The target was a BTB domain-containing protein from Emiliania huxleyi, possibly a single domain of it: MEQQAGSLGERVKLDIGGHRFTTSRTTLCARESMLATMFSGRHQIATDEDGYTFIDRDGRNFHHILNFLRTGEIMLPETEAARRELLAEADFYQFTALLEI

The starting binder was a 120-residue nanobody, numbered sequentially along its chain: QVQLVETGGGLVQAGGSLRLSCAASGNISGIYLMGWFRQAPGKQRELVAAIFSSGRTVYADSVKGRFTISRDNTKGSVYLQMNSLKPEDTAVYYCAALRVLGPDSLEDYWGRGTQVTVSS

Computed backbone of the complex, before any changes:
Amino acid sequence: MEQQAGSLGERVKLDIGGHRFTTSRTTLCARESMLATMFSGRHQIATDEDGYTFIDRDGRNFHHILNFLRTGEIMLPETEAARRELLAEADFYQFTALLEI
Amino acid sequence: QVQLVETGGGLVQAGGSLRLSCAASGNISGIYLMGWFRQAPGKQRELVAAIFSSGRTVYADSVKGRFTISRDNTKGSVYLQMNSLKPEDTAVYYCAALRVLGPDSLEDYWGRGTQVTVSS
């Protein structure tokens, strides 16, 4: 008999340029984005042996996007360069709600 | 640690209503998502509804328009108002909470579940 211990919905594991992140499908799909579409359940997604989906992007600022999805608030990076890099990633993933703020 | 306690389940006739409550206690720092899952006999556990700390809600298609998830900030409780119940809503309903520990680390908490039985 299978037991689903430790899961609040399906886990989504991301490896973004070597930076690993774990979230839930519910969190990732809560707002429109390329990632919401990708993980909507309508597509089969390749993973590595540990279950991570690799995305060939810079992952240094991705935690800001996840925090926004989790709390609805964004803590902008301190430097203008880091802010521009974050916006480039938000634009790449098409996080429409984040781009409007 | 976080403990979740469900109340409010029971037997109800089709078309009736129930209200489930989930109280969270312990160290709730980092919990950003709470919700309800259900599991009927012979079926996989499925998300019913969830509410983010921001107030944003998510519903399964099968319950939209009939169920409403809400939070009571004064009590720290999460509620599921279930209206227009159908026999297919019969299941054990689990409260769940999701806590962030780090960028690659999440921790789930589950209640023991409460039985909801909808008779025709």

The site combined target strands (R11, R20 to S24), helical residues (T26, T27, A30, L69 to T71) and nearby loops. At the start, the binder's CDR1 and CDR2 loops lay mainly against the helices. CDR3 ran along the strands, pairing the backbone of its P103 with that of target T22, while the framework met the target's N-terminal stretch around L8. All structures were predicted, and the binding outcomes were computed from them rather than measured. Each design was made from, and compared with, the best so far, termed the baseline.

## Design 1: S54L

For S54L, the predicted change in binding was a large decrease. In CDR2, S54 had only grazed target T71 and G72, and the leucine variant could not be placed reliably. Such slight original contacts did not explain the size of the loss.

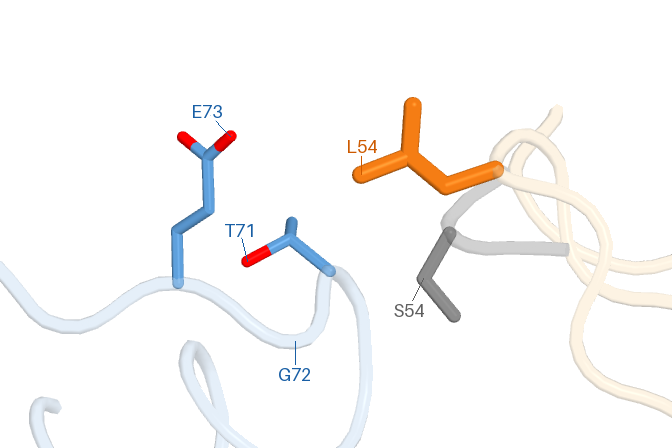
S54L near target T71, G72 and E73, with the old side chain gray, the new one orange and target residues blue. Here and below, any dashes link polar atoms that lie close in one sampled model; the description keeps to bonds found in a majority of the models.

## Design 2: D104Q

Against the baseline, D104Q was predicted to bind more weakly. D104 in CDR3 had rested against target R20, F21 and Y52 and hydrogen-bonded to target T22 and Y52. The variant had no dependable pose, but the longer, neutral glutamine may have suited this polar network less well than a compact carboxylate.

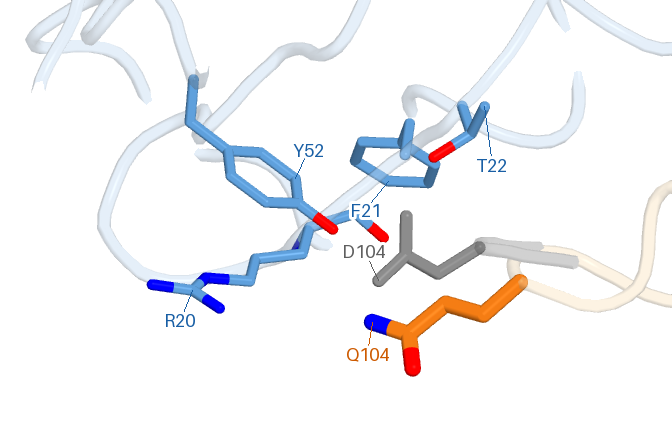
D104Q laid onto the earlier pose, with target R20, F21, T22 and Y52.

## Design 3: A50L

The replacement A50L greatly weakened predicted binding relative to the baseline. A50 in CDR2 had lightly brushed target T26. No clear binding mode emerged with leucine, possibly because there was little room for more than a methyl group. The starting design remained the baseline.

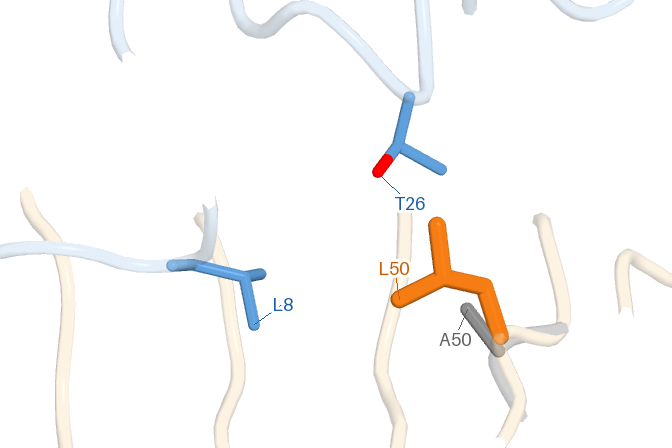
A50L beside target L8 and T26.

## Design 4: S54Y

Placed in the baseline, S54Y shifted predicted binding favorably. Where serine had scarcely reached the surface, tyrosine lay against target R70, T71 and G72 and hydrogen-bonded to the backbone of target L69. Elsewhere, binder R56 gained contact with target A30, and binder F52 lost contact with target R70. Given the leucine result, a flat ring with a polar tip seemed more useful than bulk alone. This design became the baseline.

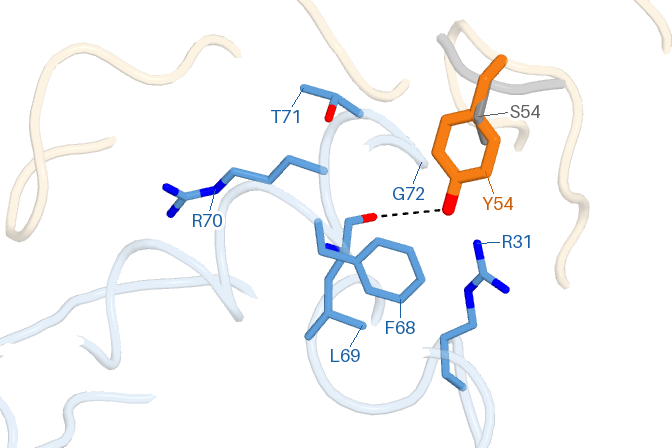
S54Y with target R31 and the stretch from F68 to G72.

## Design 5: L106A

With L106A, predicted binding suffered severely. L106 in CDR3 had nestled against target R11, T22 and T23, with a backbone hydrogen bond to R11. Alanine could in principle keep that bond, so the loss of nonpolar bulk over the strands was the likelier cause, although the variant's placement was uncertain. Leucine was retained.

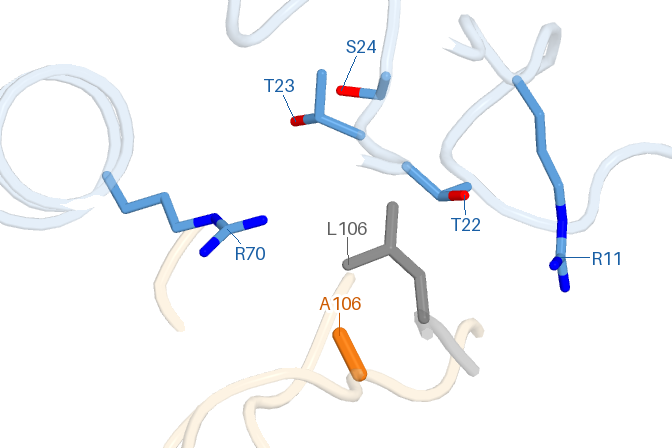
L106A with target R11, T22, T23 and S24.

## Design 6: A97Y and L98Y

For A97Y with L98Y, the computed change in binding was an increase. Both CDR3 residues had made only marginal contact, A97 with target L8, and L98 with target L8, R11, S24 and T27. Y98 now leaned on target E10 and S24, whereas Y97 made no lasting contact. Binder F52 regained target R70, while packing was lost between binder Y32, R56 and W110 and target T27, A30 and S7, respectively. The ring at 98 may have filled space better, but neither replacement was tested alone. Both were carried forward.

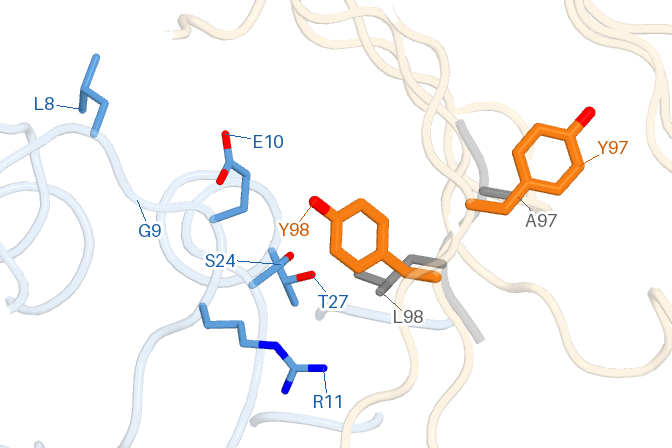
A97Y and L98Y with target L8, E10, R11, S24 and T27.

## Design 7: S53T

Compared with the baseline, S53T was predicted to bind more strongly. Neither serine nor threonine at this CDR2 position touched the target consistently, so the contacts offered no explanation. The branched threonine might have steadied the loop between binder F52 and Y54. T53 joined Y54, Y97 and Y98 in the baseline.

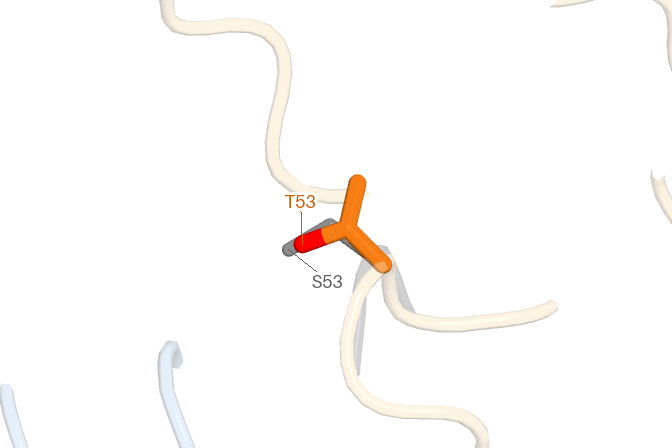
S53T, with no target residue near enough to be drawn.

## Design 8: Y32D and Y54G

Together, Y32D and Y54G left modelled binding much weakened relative to the baseline. Y32 in CDR1 had hydrogen-bonded to target T27 and rested on target R70. Binder Y54, by now hydrogen-bonded to target R31, had covered target R70 to G72. Without these rings no convincing complex was obtained, and the loss could not be apportioned between them.

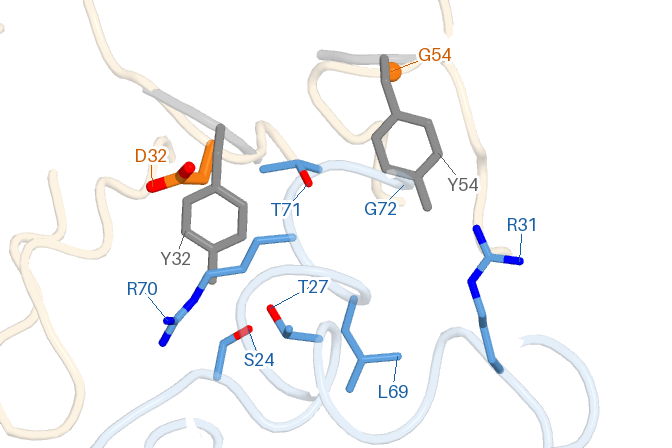
Y32D and Y54G laid onto the earlier pose, with target T27, R31 and L69 to G72.

## Design 9: Y32D

Introduced alone, Y32D shifted predicted binding sharply for the worse. The binder's position was unresolved even with Y54 present. Aspartate might in principle pair with target R70, but it probably lacked both the surface to cover that arginine and the reach to bond with target T27 as tyrosine had.

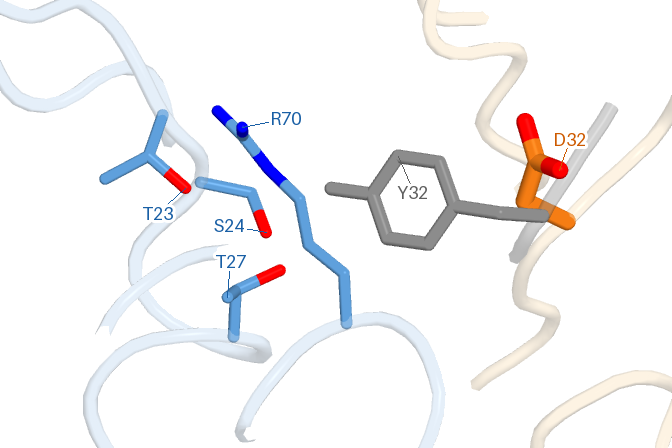
Y32D with target T23, S24, T27 and R70.

## Design 10: L33V and D104K

With L33V and D104K, expected binding suffered heavily. L33 in CDR1 had contacted target T26, while binder D104 had lain against target R20 and bonded to target T22 and Y52. Valine may have fallen short, and lysine may have been repelled by R20, but there was no trustworthy pose and the two effects were not separated.

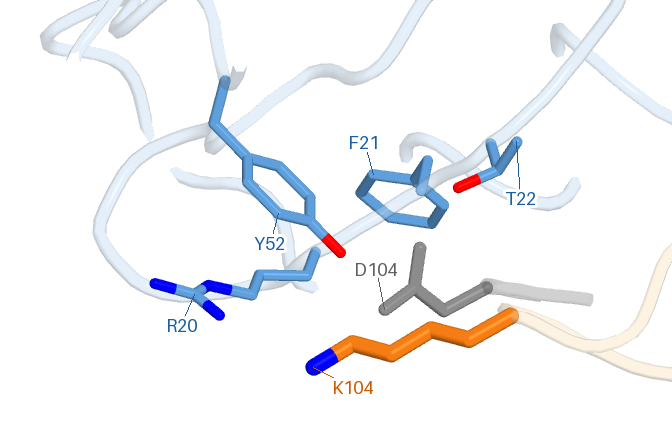
D104K laid onto the earlier pose, with target R20, F21, T22 and Y52.

## Design 11: F52H

The predicted effect of F52H was a steep decrease in binding. F52 in CDR2 had spanned target T27, A30 and R70. Histidine gave no settled arrangement, which suggested that its smaller, more polar ring was a poor match for the methyl groups and arginine stem of this helical patch.

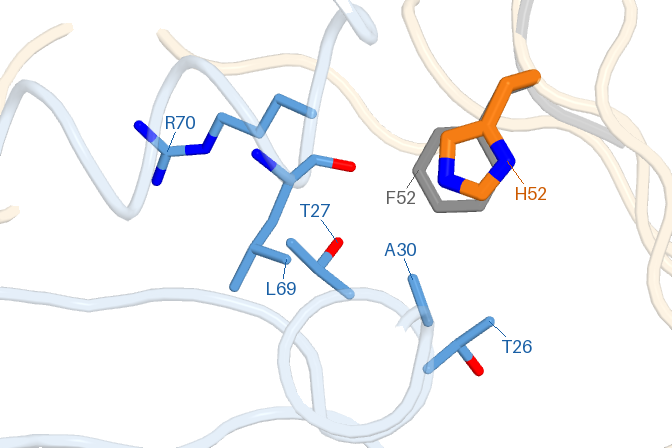
F52H with target T26, T27, A30, L69 and R70.

## Design 12: Y54S

Against the baseline, Y54S was far weaker in predicted binding. Restoring serine removed the ring that had covered target R70 to G72 and the long reach to target R31, and the complex was no longer well defined. The replacements at binder positions 53, 97 and 98 apparently could not compensate.

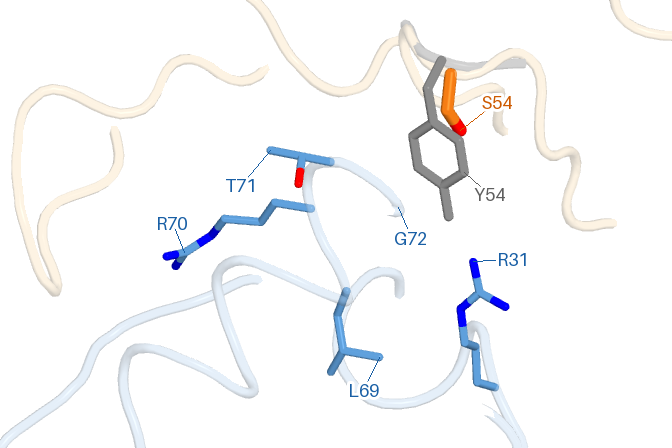
Y54S laid onto the earlier pose, with target R31 and L69 to G72.

## Design 13: Y32A

The replacement Y32A greatly weakened computed binding relative to the baseline. Alanine offered neither a hydroxyl for target T27 nor a ring for target R70, and no reliable pose was found. Since this neutral residue also fared badly, the Y32D result probably reflected the missing tyrosine and not simply an added charge.

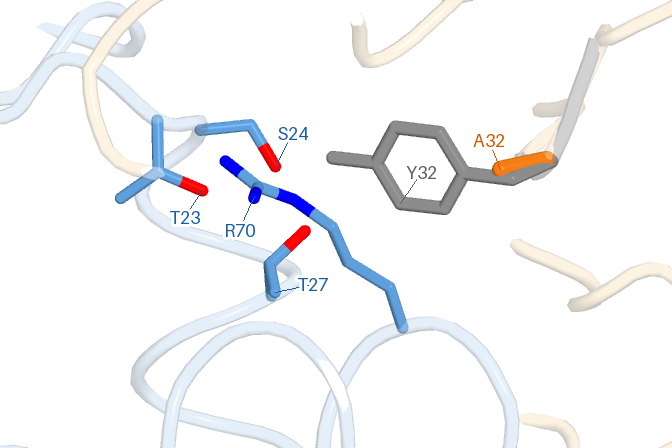
Y32A laid onto the earlier pose, with target T23, S24, T27 and R70.

## Design 14: L33I and R56K

Placed together in the baseline, L33I and R56K shifted predicted binding very unfavorably. Binder L33 had touched target T26. R56 in CDR2 had hydrogen-bonded to the backbone of target A30 and lain against target R31 despite their like charges. The new contacts could not be established. Isoleucine's different branching, lysine's lack of a flat guanidinium group, or both might have spoiled the fit.

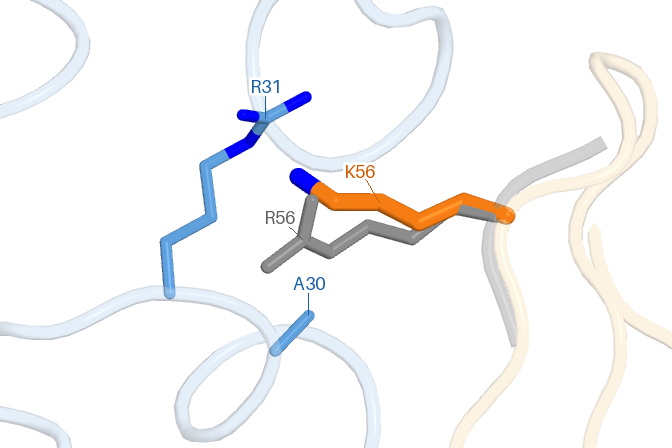
R56K laid onto the earlier pose, with target A30 and R31.

## Design 15: Y54V

With Y54V, modelled binding suffered greatly. Valine still touched target T71, but lost tyrosine's contacts with target R70 and G72 and its hydrogen bond to target R31. A short aliphatic side chain seemed unable to span this helix end, and the earlier leucine result argued against hydrophobicity alone being sufficient.

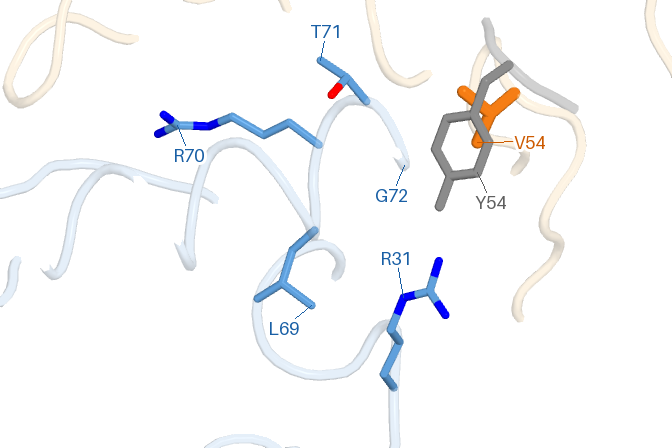
Y54V with target R31 and L69 to G72.

## Design 16: Y32F and Y98I

For Y32F with Y98I, the prediction was a large decrease in binding. Phenylalanine kept the CDR1 ring but lacked the hydroxyl that had bonded to target T27, while isoleucine replaced the CDR3 ring that had rested on target S24. The variant could not be positioned with confidence, and either change could have been responsible.

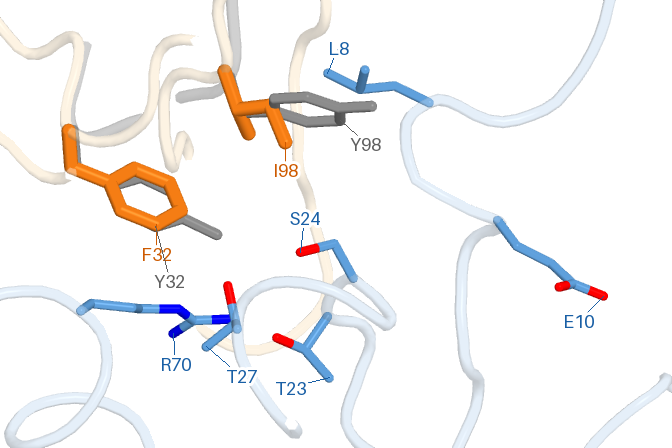
Y32F and Y98I with target E10, S24, T27 and R70.

## Design 17: Y32F and D108N

Compared with the baseline, Y32F with D108N was predicted to bind far more weakly. The pair removed the hydroxyl directed at target T27 and the CDR3 charge that had formed a salt bridge with target R11, leaving the binding mode uncertain. The recurrence of Y32F suggested that the hydroxyl mattered, but that replacement was never isolated.

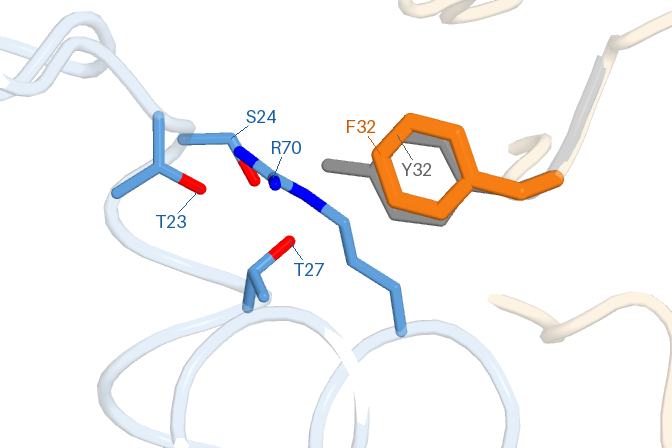
Y32F laid onto the earlier pose, with target T23, S24, T27 and R70.

## The final design and the target's preferences

The best design overall was design 7, carrying S53T, S54Y, A97Y and L98Y: QVQLVETGGGLVQAGGSLRLSCAASGNISGIYLMGWFRQAPGKQRELVAAIFTYGRTVYADSVKGRFTISRDNTKGSVYLQMNSLKPEDTAVYYCAYYRVLGPDSLEDYWGRGTQVTVSS

Its predicted binding was far better than that of the starting nanobody, although the interface was modelled with only moderate confidence.

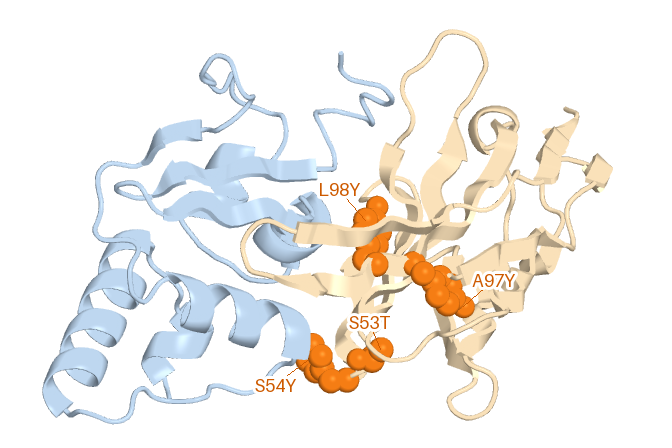
The final complex, with the target pale blue, the binder pale orange and side chains that differ from the start as orange spheres.

Over the target's helices, the predictions favored aromatic binder residues gathered around target R70. These were tyrosine at 32, bonding to target T27; phenylalanine at 52, covering target T27 and A30; and tyrosine at 54, spanning target R70 to G72. Along the strands they favored a bulky nonpolar leucine at binder position 106 and a short, hydrogen-bonding aspartate at 104. Threonine was preferred to serine at 53 despite making no steady contact, and the tyrosines at 97 and 98 were favored as a pair. Binder L33, R56 and the salt-bridging D108 appeared worth keeping, though they were changed only in combinations.

The predictions disfavored trimming the binder's side chains at 32, 54 or 106, placing leucine or valine at 54, enlarging A50 to leucine, making the ring at 52 polar, and exchanging the carboxylate at 104 for a longer amide. Overall, they favored a binder that laid broad rings across the helices and met the strands with close packing and well-placed acidic groups.